# A nanobody against a response regulator receiver protein

The target is a response regulator receiver protein from Desulfobulbaceae.

Target sequence: MAKNVLIVEDEKLIGLMLAENVKELGCRVIGVVTNGQAAVRAVRNERPDAILMDISLDGTVDGIETARMIKAEGDIPILFFTGYQDPDLLSRADAVKPVGIVDKLDTTENIREAIRALLR

Starting nanobody, numbered sequentially rather than by an antibody scheme: ELQLVESGGGLVQAGGSLTVSCAASGRTISIYLMGWSRQAPGKERELVAVINASGIKYYADTVKGRFTISRDNAKNTLYLQMNSLKPEDTAMYYCAAVQRSPPSSEYWGQGTQVTVSG

The two are predicted to dock like this:
């Protein structure tokens, strides 16, 4: 059975790359949303099997707080993506108990392997 | 402000080759994640290829083995070498750049048309 994946990413090129990786692994992308509010609505409308979440979302609710809000309504595996390695940000992200935290600008098999691990 | 201008599109026969270019100005491209997307009439924009600042490359399965992305930092230019072209590759090809460091930003060109006949 194909798993349903939600992508939360505000940069369109990166969102397209992540969506392609998810599809190439045999999964269905149920959406690519660009902010935390849209992510929460998408989860409520169609609960995904897993979420790829940008830590650094634009707006009033960042990706870490978005993930916390989502997990409060039921546990979903989350893989965080980040554009840089801030220790305080990473510590906050780790407290959400994600499957992992990966550099979002890495376009190698490492990204694909992290998504495989998320989906196991 | 980073500006991106694509060029090199045109009409080519199936099985042929074409290189499209993306000239950048205003800032150097060396620190950017860069890529190509394409959009055919009536279809959604789809990813073609990405190259990060370290030179690591990613290709969509539909173009793997046929297309090569590259970057020349000295000329401030991104390239897409397209070989073994098919009619299905007909699309507007768009160049993009993403700034890695906060505040992040995303830049797109206006596109160059590639048409594959036969």
């Amino acid at each position: 059975m194909a798993k349903n994946v939600l992508i939360v990413e505000d940069e369109k090129l990166i969102g397209l790359m992540l969506a392609e990786n998810v599809k190439e692994l045999g999964c269905r992308v149920i959406g690519v949303v660009t902010n935390g509010q849209a992510a929460v609505r998408a989860v409520r409308n169609e609960r995904p099997d897993a979420i790829l979440m940008d830590i650094s979302l634009d707006g009033t609710v960042d990706g870490i707080e978005t993930a916390r809000m989502i997990k409060a309504e039921g546990d979903i595996p989350i893989l965080f993506f980040t554009g840089y390695q801030d220790p305080d940000l990473l510590s906050r992200a780790d407290a959400v108990k994600p499957v992992g935290i990966v550099d979002k600008l890495d376009t190698t098999e490492n990204i694909r392997e992290a998504i495989r691990a998320l989906l196991r | 402000e980073l500006q991106l201008v694509e060029s090199g599109g045109g009409l080519v026969q199936a099985g042929g080759s074409l290189t499209v270019s993306c000239a950048a100005s205003g800032r150097t491209i060396s620190i950017y994640l860069m890529g190509w997307s394409r959009q055919a009439p009536g279809k959604e924009r789809e990813l073609v290829a990405v190259i990060n600042a370290s030179g690591i490359k990613y290709y969509a399965d539909t173009v793997k083995g046929r297309f090569t992305i590259s970057r020349d930092n000295a000329k401030n230019t991104l390239y897409l070498q397209m070989n073994s072209l098919k009619p299905e590759d007909t699309a507007m090809y768009y160049c993009a750049a993403v700034q890695r460091s906060p505040p992040s930003s995303e830049y797109w060109g206006q596109g160059t048309q590639v048409t594959v006949s036969g």

Every structure and outcome here reflects a computed prediction of the interface, not a laboratory measurement.

## The surface facing target residues E11 to L13

The first candidate, V98->R in CDR3, ranks far worse than the starting design. Valine rests against target E11 and L13, and with arginine the nanobody has no reliable placement. Although arginine could in principle pair with the glutamate, it is probably too long and polar for a space shared with leucine.

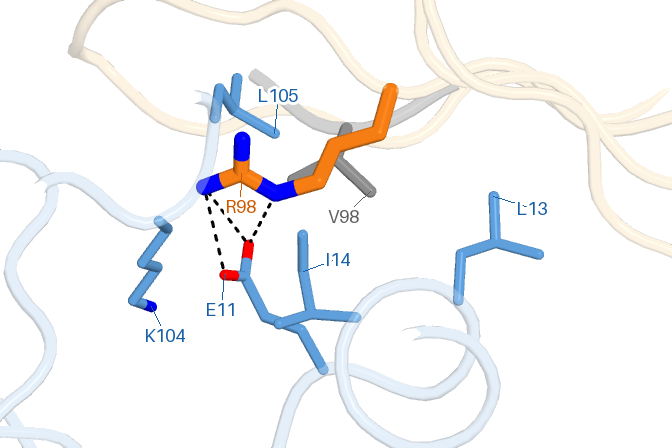
V98->R, with the old side chain in gray, the new one in orange, and target residues including E11, L13 and I14 in blue. Throughout, dashed lines are the polar contacts of just the one model drawn; the text counts only contacts that most of the models share.

A96->E, also in CDR3, brings a large predicted loss. Alanine sits against L13 on a target helix, whereas the mutant yields no dependable complex. A likely cause is the cost of burying a carboxylate against a hydrocarbon side chain.

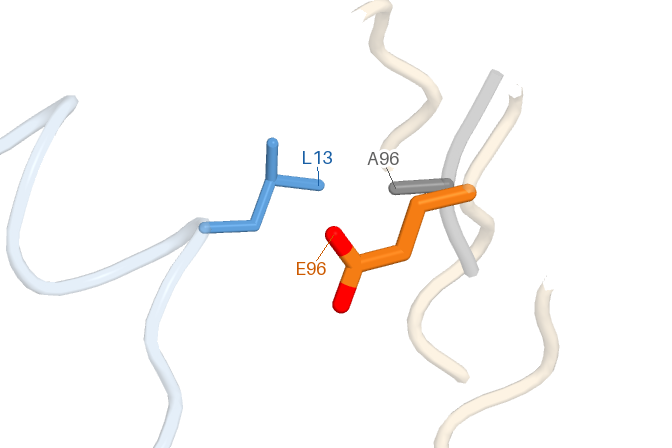
A96->E beside target L13.

In CDR1, G35->L ranks far worse. Glycine only grazes target L13, which might suggest room to spare, yet leucine leaves the docking uncertain. The gap may be too small for a branched side chain.

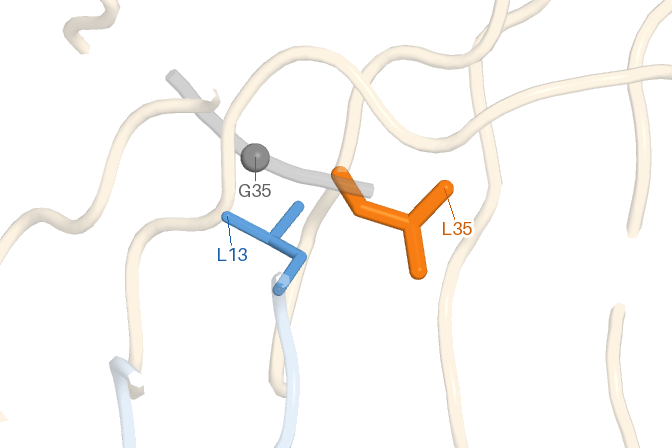
G35->L beside target L13.

The CDR3 mutation E106->A ranks worse. Glutamate lies against target E11 and K12 and hydrogen bonds to the backbone of target K12 and L13. These residues begin a helix, where exposed amide groups suit a carboxylate. Alanine's side chain cannot accept such bonds, which may be why no clear binding mode emerges.

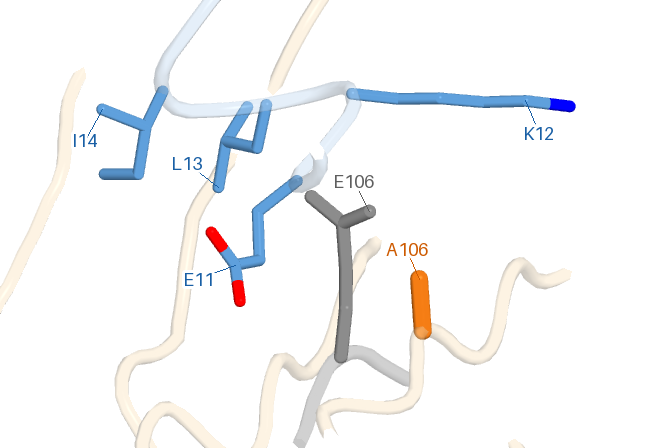
E106->A with target E11, K12, L13 and I14.

## CDR2 along the target helix

With Y58->R in CDR2, the ranking is essentially unchanged, so the starting design remains the running best. Tyrosine lies across target M17, E20 and N21 and hydrogen bonds to target E24. Arginine bonds to target T108 instead. Meanwhile, binder V50 meets target M17 and binder L33 loses target L105, and these exchanges appear to cancel.

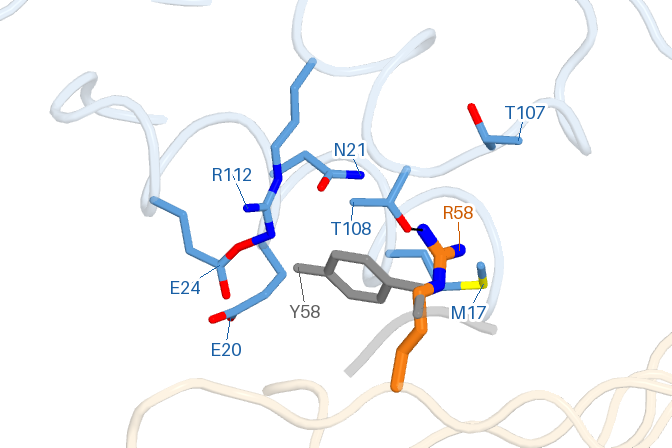
Y58->R among target M17, E20, N21, E24 and T108.

## CDR3 at the start of the helix

A96->W produces a large predicted loss. Alanine's contact with target L13 gives way to a complex that cannot be placed with confidence. Since a bulky aromatic fares poorly here, as glutamate does, limited space is a plausible shared explanation.

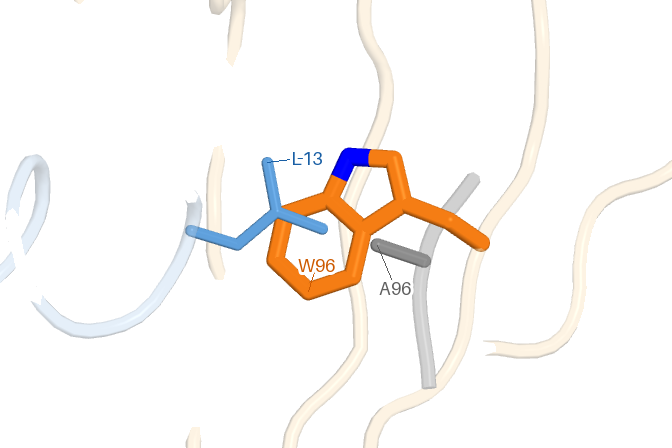
A96->W next to target L13.

The candidate carrying S104->V in CDR3 ranks worse. Serine hydrogen bonds to E11 in a target loop. Valine has no hydroxyl to offer that carboxylate, and its complex is poorly defined.

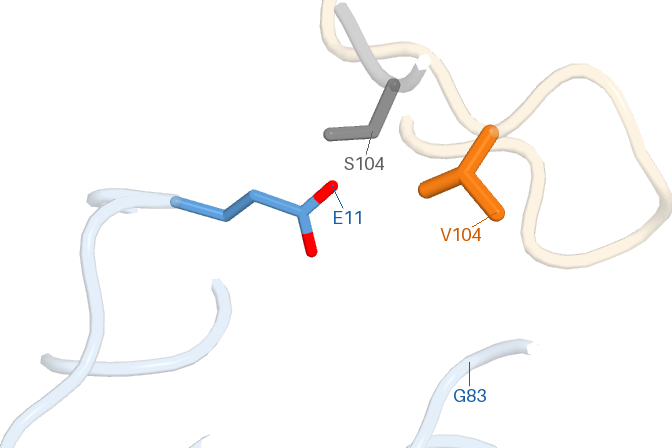
S104->V with target E11 and G83.

S104->I is a predicted loss as well. Isoleucine cannot replace serine's bond to target E11, and again no trustworthy arrangement results. Both mutations suggest a need for a small polar residue, though they do not separate the missing hydroxyl from the added bulk.

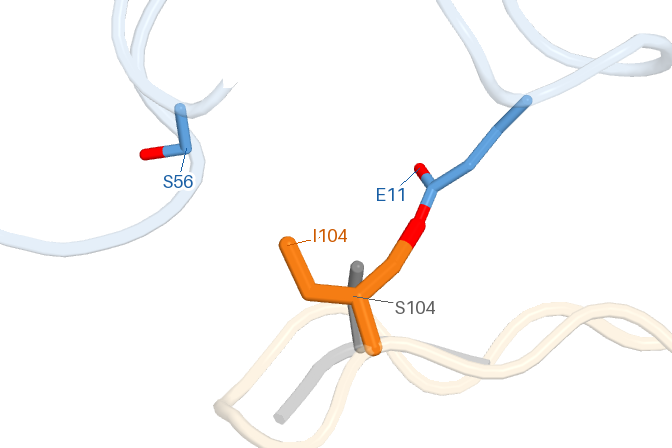
S104->I with target E11 and S56.

E106->R ranks far worse. Glutamate's hold on the backbone of target K12 and L13 gives way to an unresolved interface. Arginine is a hydrogen bond donor where an acceptor fits, and its positive charge is probably unwelcome beside target K12 and the helix's amino end.

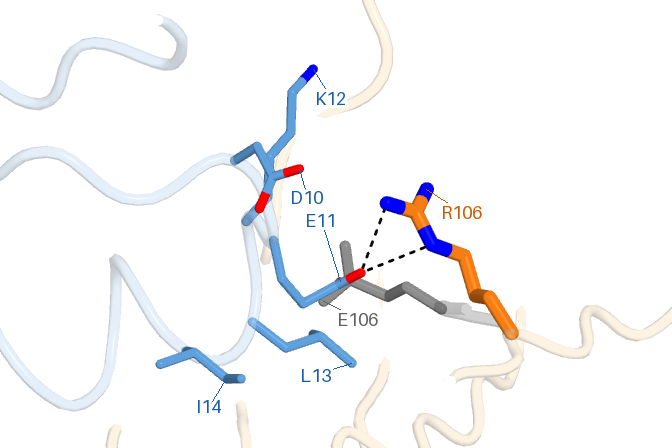
E106->R with target residues D10 through I14.

E106->Y gives a large predicted loss. No convincing complex forms, and the neutral ring seems a poor substitute for a carboxylate against the backbone of target K12 and L13. Crowding could explain why tyrosine and arginine cost more than alanine. The starting design is still the running best.

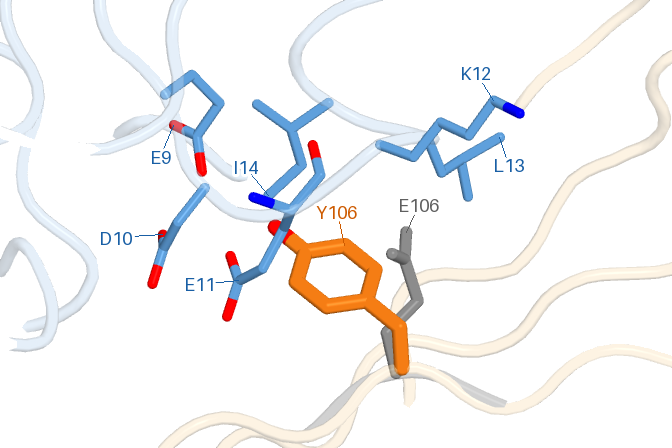
E106->Y laid onto the earlier design's pose, with target residues E9 through I14.

## CDR1 and the hydrophobic patch

L33->F in CDR1 ranks better and becomes the running best. Leucine touches target I14 and L105, and phenylalanine keeps these contacts while reaching target L13. Binder R45 also comes against target K12, and binder V98 against target I14. The broader ring appears to fill the nonpolar space between the target's helix and its neighboring loop more completely.

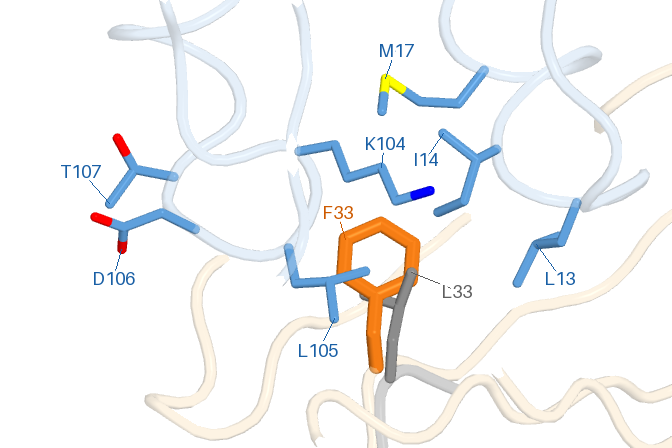
L33->F among target L13, I14, M17 and L105.

## CDR2 near target E20 and T108

Adding I56->D in CDR2 yields a predicted gain, and the mutation is carried forward with F33. Isoleucine simply leans on target T107. Aspartate retains that contact and hydrogen bonds to the backbone and side chain of target T108, where a loop enters a helix and a short carboxylate can plausibly serve as a cap. Elsewhere, binder K64 gains a salt bridge to target E24.

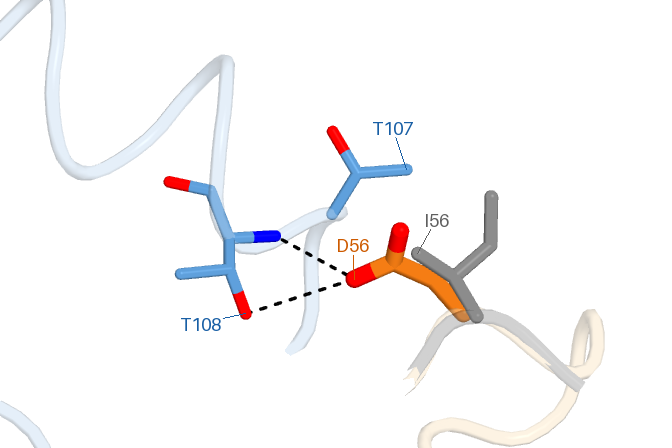
I56->D beside target T107 and T108.

Y58->S ranks about level with this running best and is not kept. Here tyrosine contacts target E20, N21, E24 and T108, with a hydrogen bond to E24. Serine touches and bonds to target T108, while the backbone of binder D61 picks up target E24. The ring's contacts therefore seem replaceable.

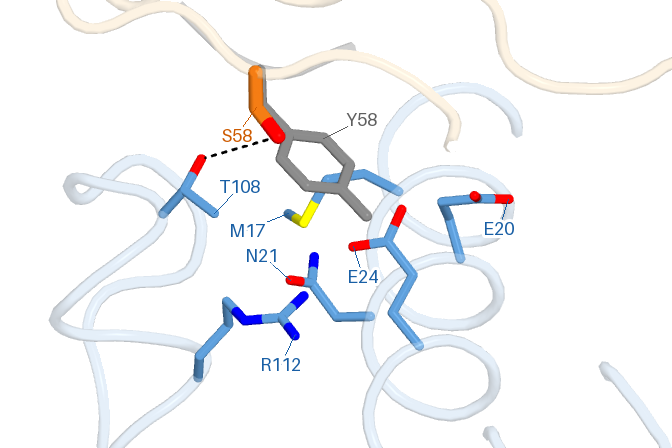
Y58->S among target E20, N21, E24 and T108.

D56->S ranks worse, so aspartate stays. Serine still meets target T107, but the hydrogen bonds to target T108 disappear. As isoleucine also lacks them, the advantage probably comes from the carboxylate's reach and charge rather than from polarity alone.

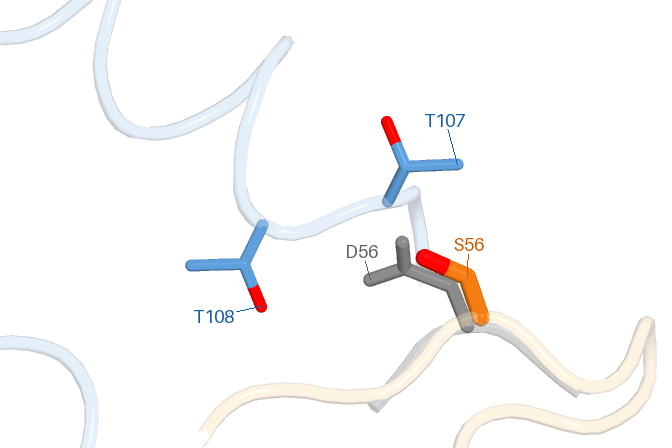
D56->S beside target T107 and T108.

Y58->L brings a predicted gain and joins F33 and D56 in the running best. Of tyrosine's partners, leucine keeps only target E20. Binder F33 now reaches target M17, and binder N52 bonds to the backbone of target L105. Binder L47 loses target M17, binder A60 loses target E20, and binder D61 no longer holds its negative charge close to that glutamate. Leucine's own contacts do not explain the gain, which may come from the surrounding interface settling differently.

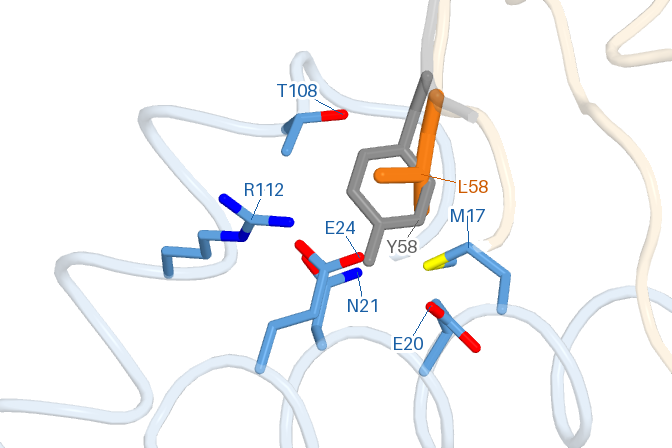
Y58->L among target M17, E20, N21, E24 and T108.

## CDR3 and the target backbone

The candidate with E106->D ranks worse, and glutamate is retained. Aspartate keeps the contact with target E11 and the bond to the backbone of target K12, but loses the packing against K12 and the bond to target L13. New contacts from binder V98 to target L13, and from the backbone of binder S105 to target E11, evidently do not compensate. With the charge unchanged, the shorter reach is the likely cause.

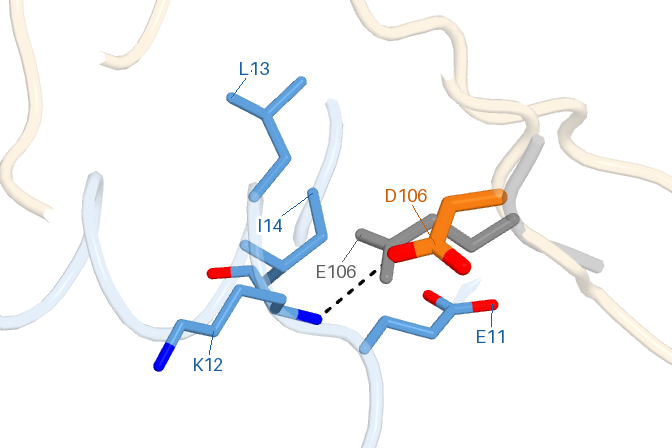
E106->D with target E11, K12, L13 and I14.

## The interface as a whole

The best design overall combines L33->F, I56->D and Y58->L. It ranks far better than the start, and its interface is predicted with confidence.

Final sequence: ELQLVESGGGLVQAGGSLTVSCAASGRTISIYFMGWSRQAPGKERELVAVINASGDKLYADTVKGRFTISRDNAKNTLYLQMNSLKPEDTAMYYCAAVQRSPPSSEYWGQGTQVTVSG

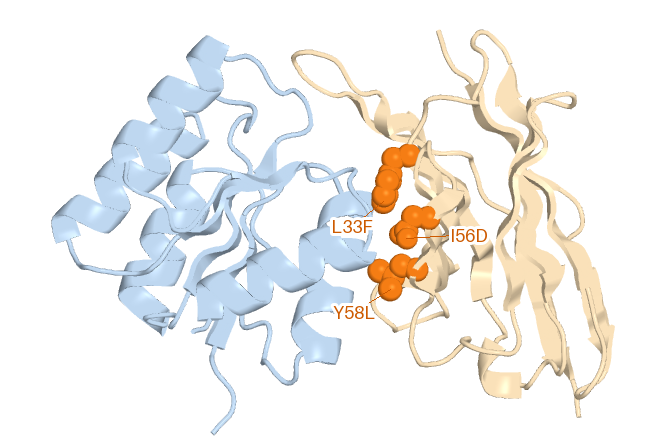
The final complex, with the target in pale blue, the binder in pale orange, and the side chains from L33->F, I56->D and Y58->L as orange spheres.

The predictions favor a closely fitted nonpolar center with polar anchors around it. Phenylalanine at binder position 33 covers target L13, I14, M17 and L105, while binder G35, A96 and V98 do best left compact. Carboxylates suit the places where target helices begin: aspartate at binder position 56 for target T108, and the longer glutamate at 106 for the backbone of target K12 and L13. Binder S104 supplies a small hydroxyl for target E11 and K104. Binder position 58 accepts varied side chains, with leucine preferred among those tried.

Binder R100 forms a salt bridge with target D103, and binder L47, P102 and W108 add packing, although no candidate tests these positions.

The predictions disfavor larger or charged residues in the tight space around target L13, branched hydrophobic residues at binder position 104, removing the carboxylate at 56, and shortening, neutralizing or reversing the charged side chain at 106.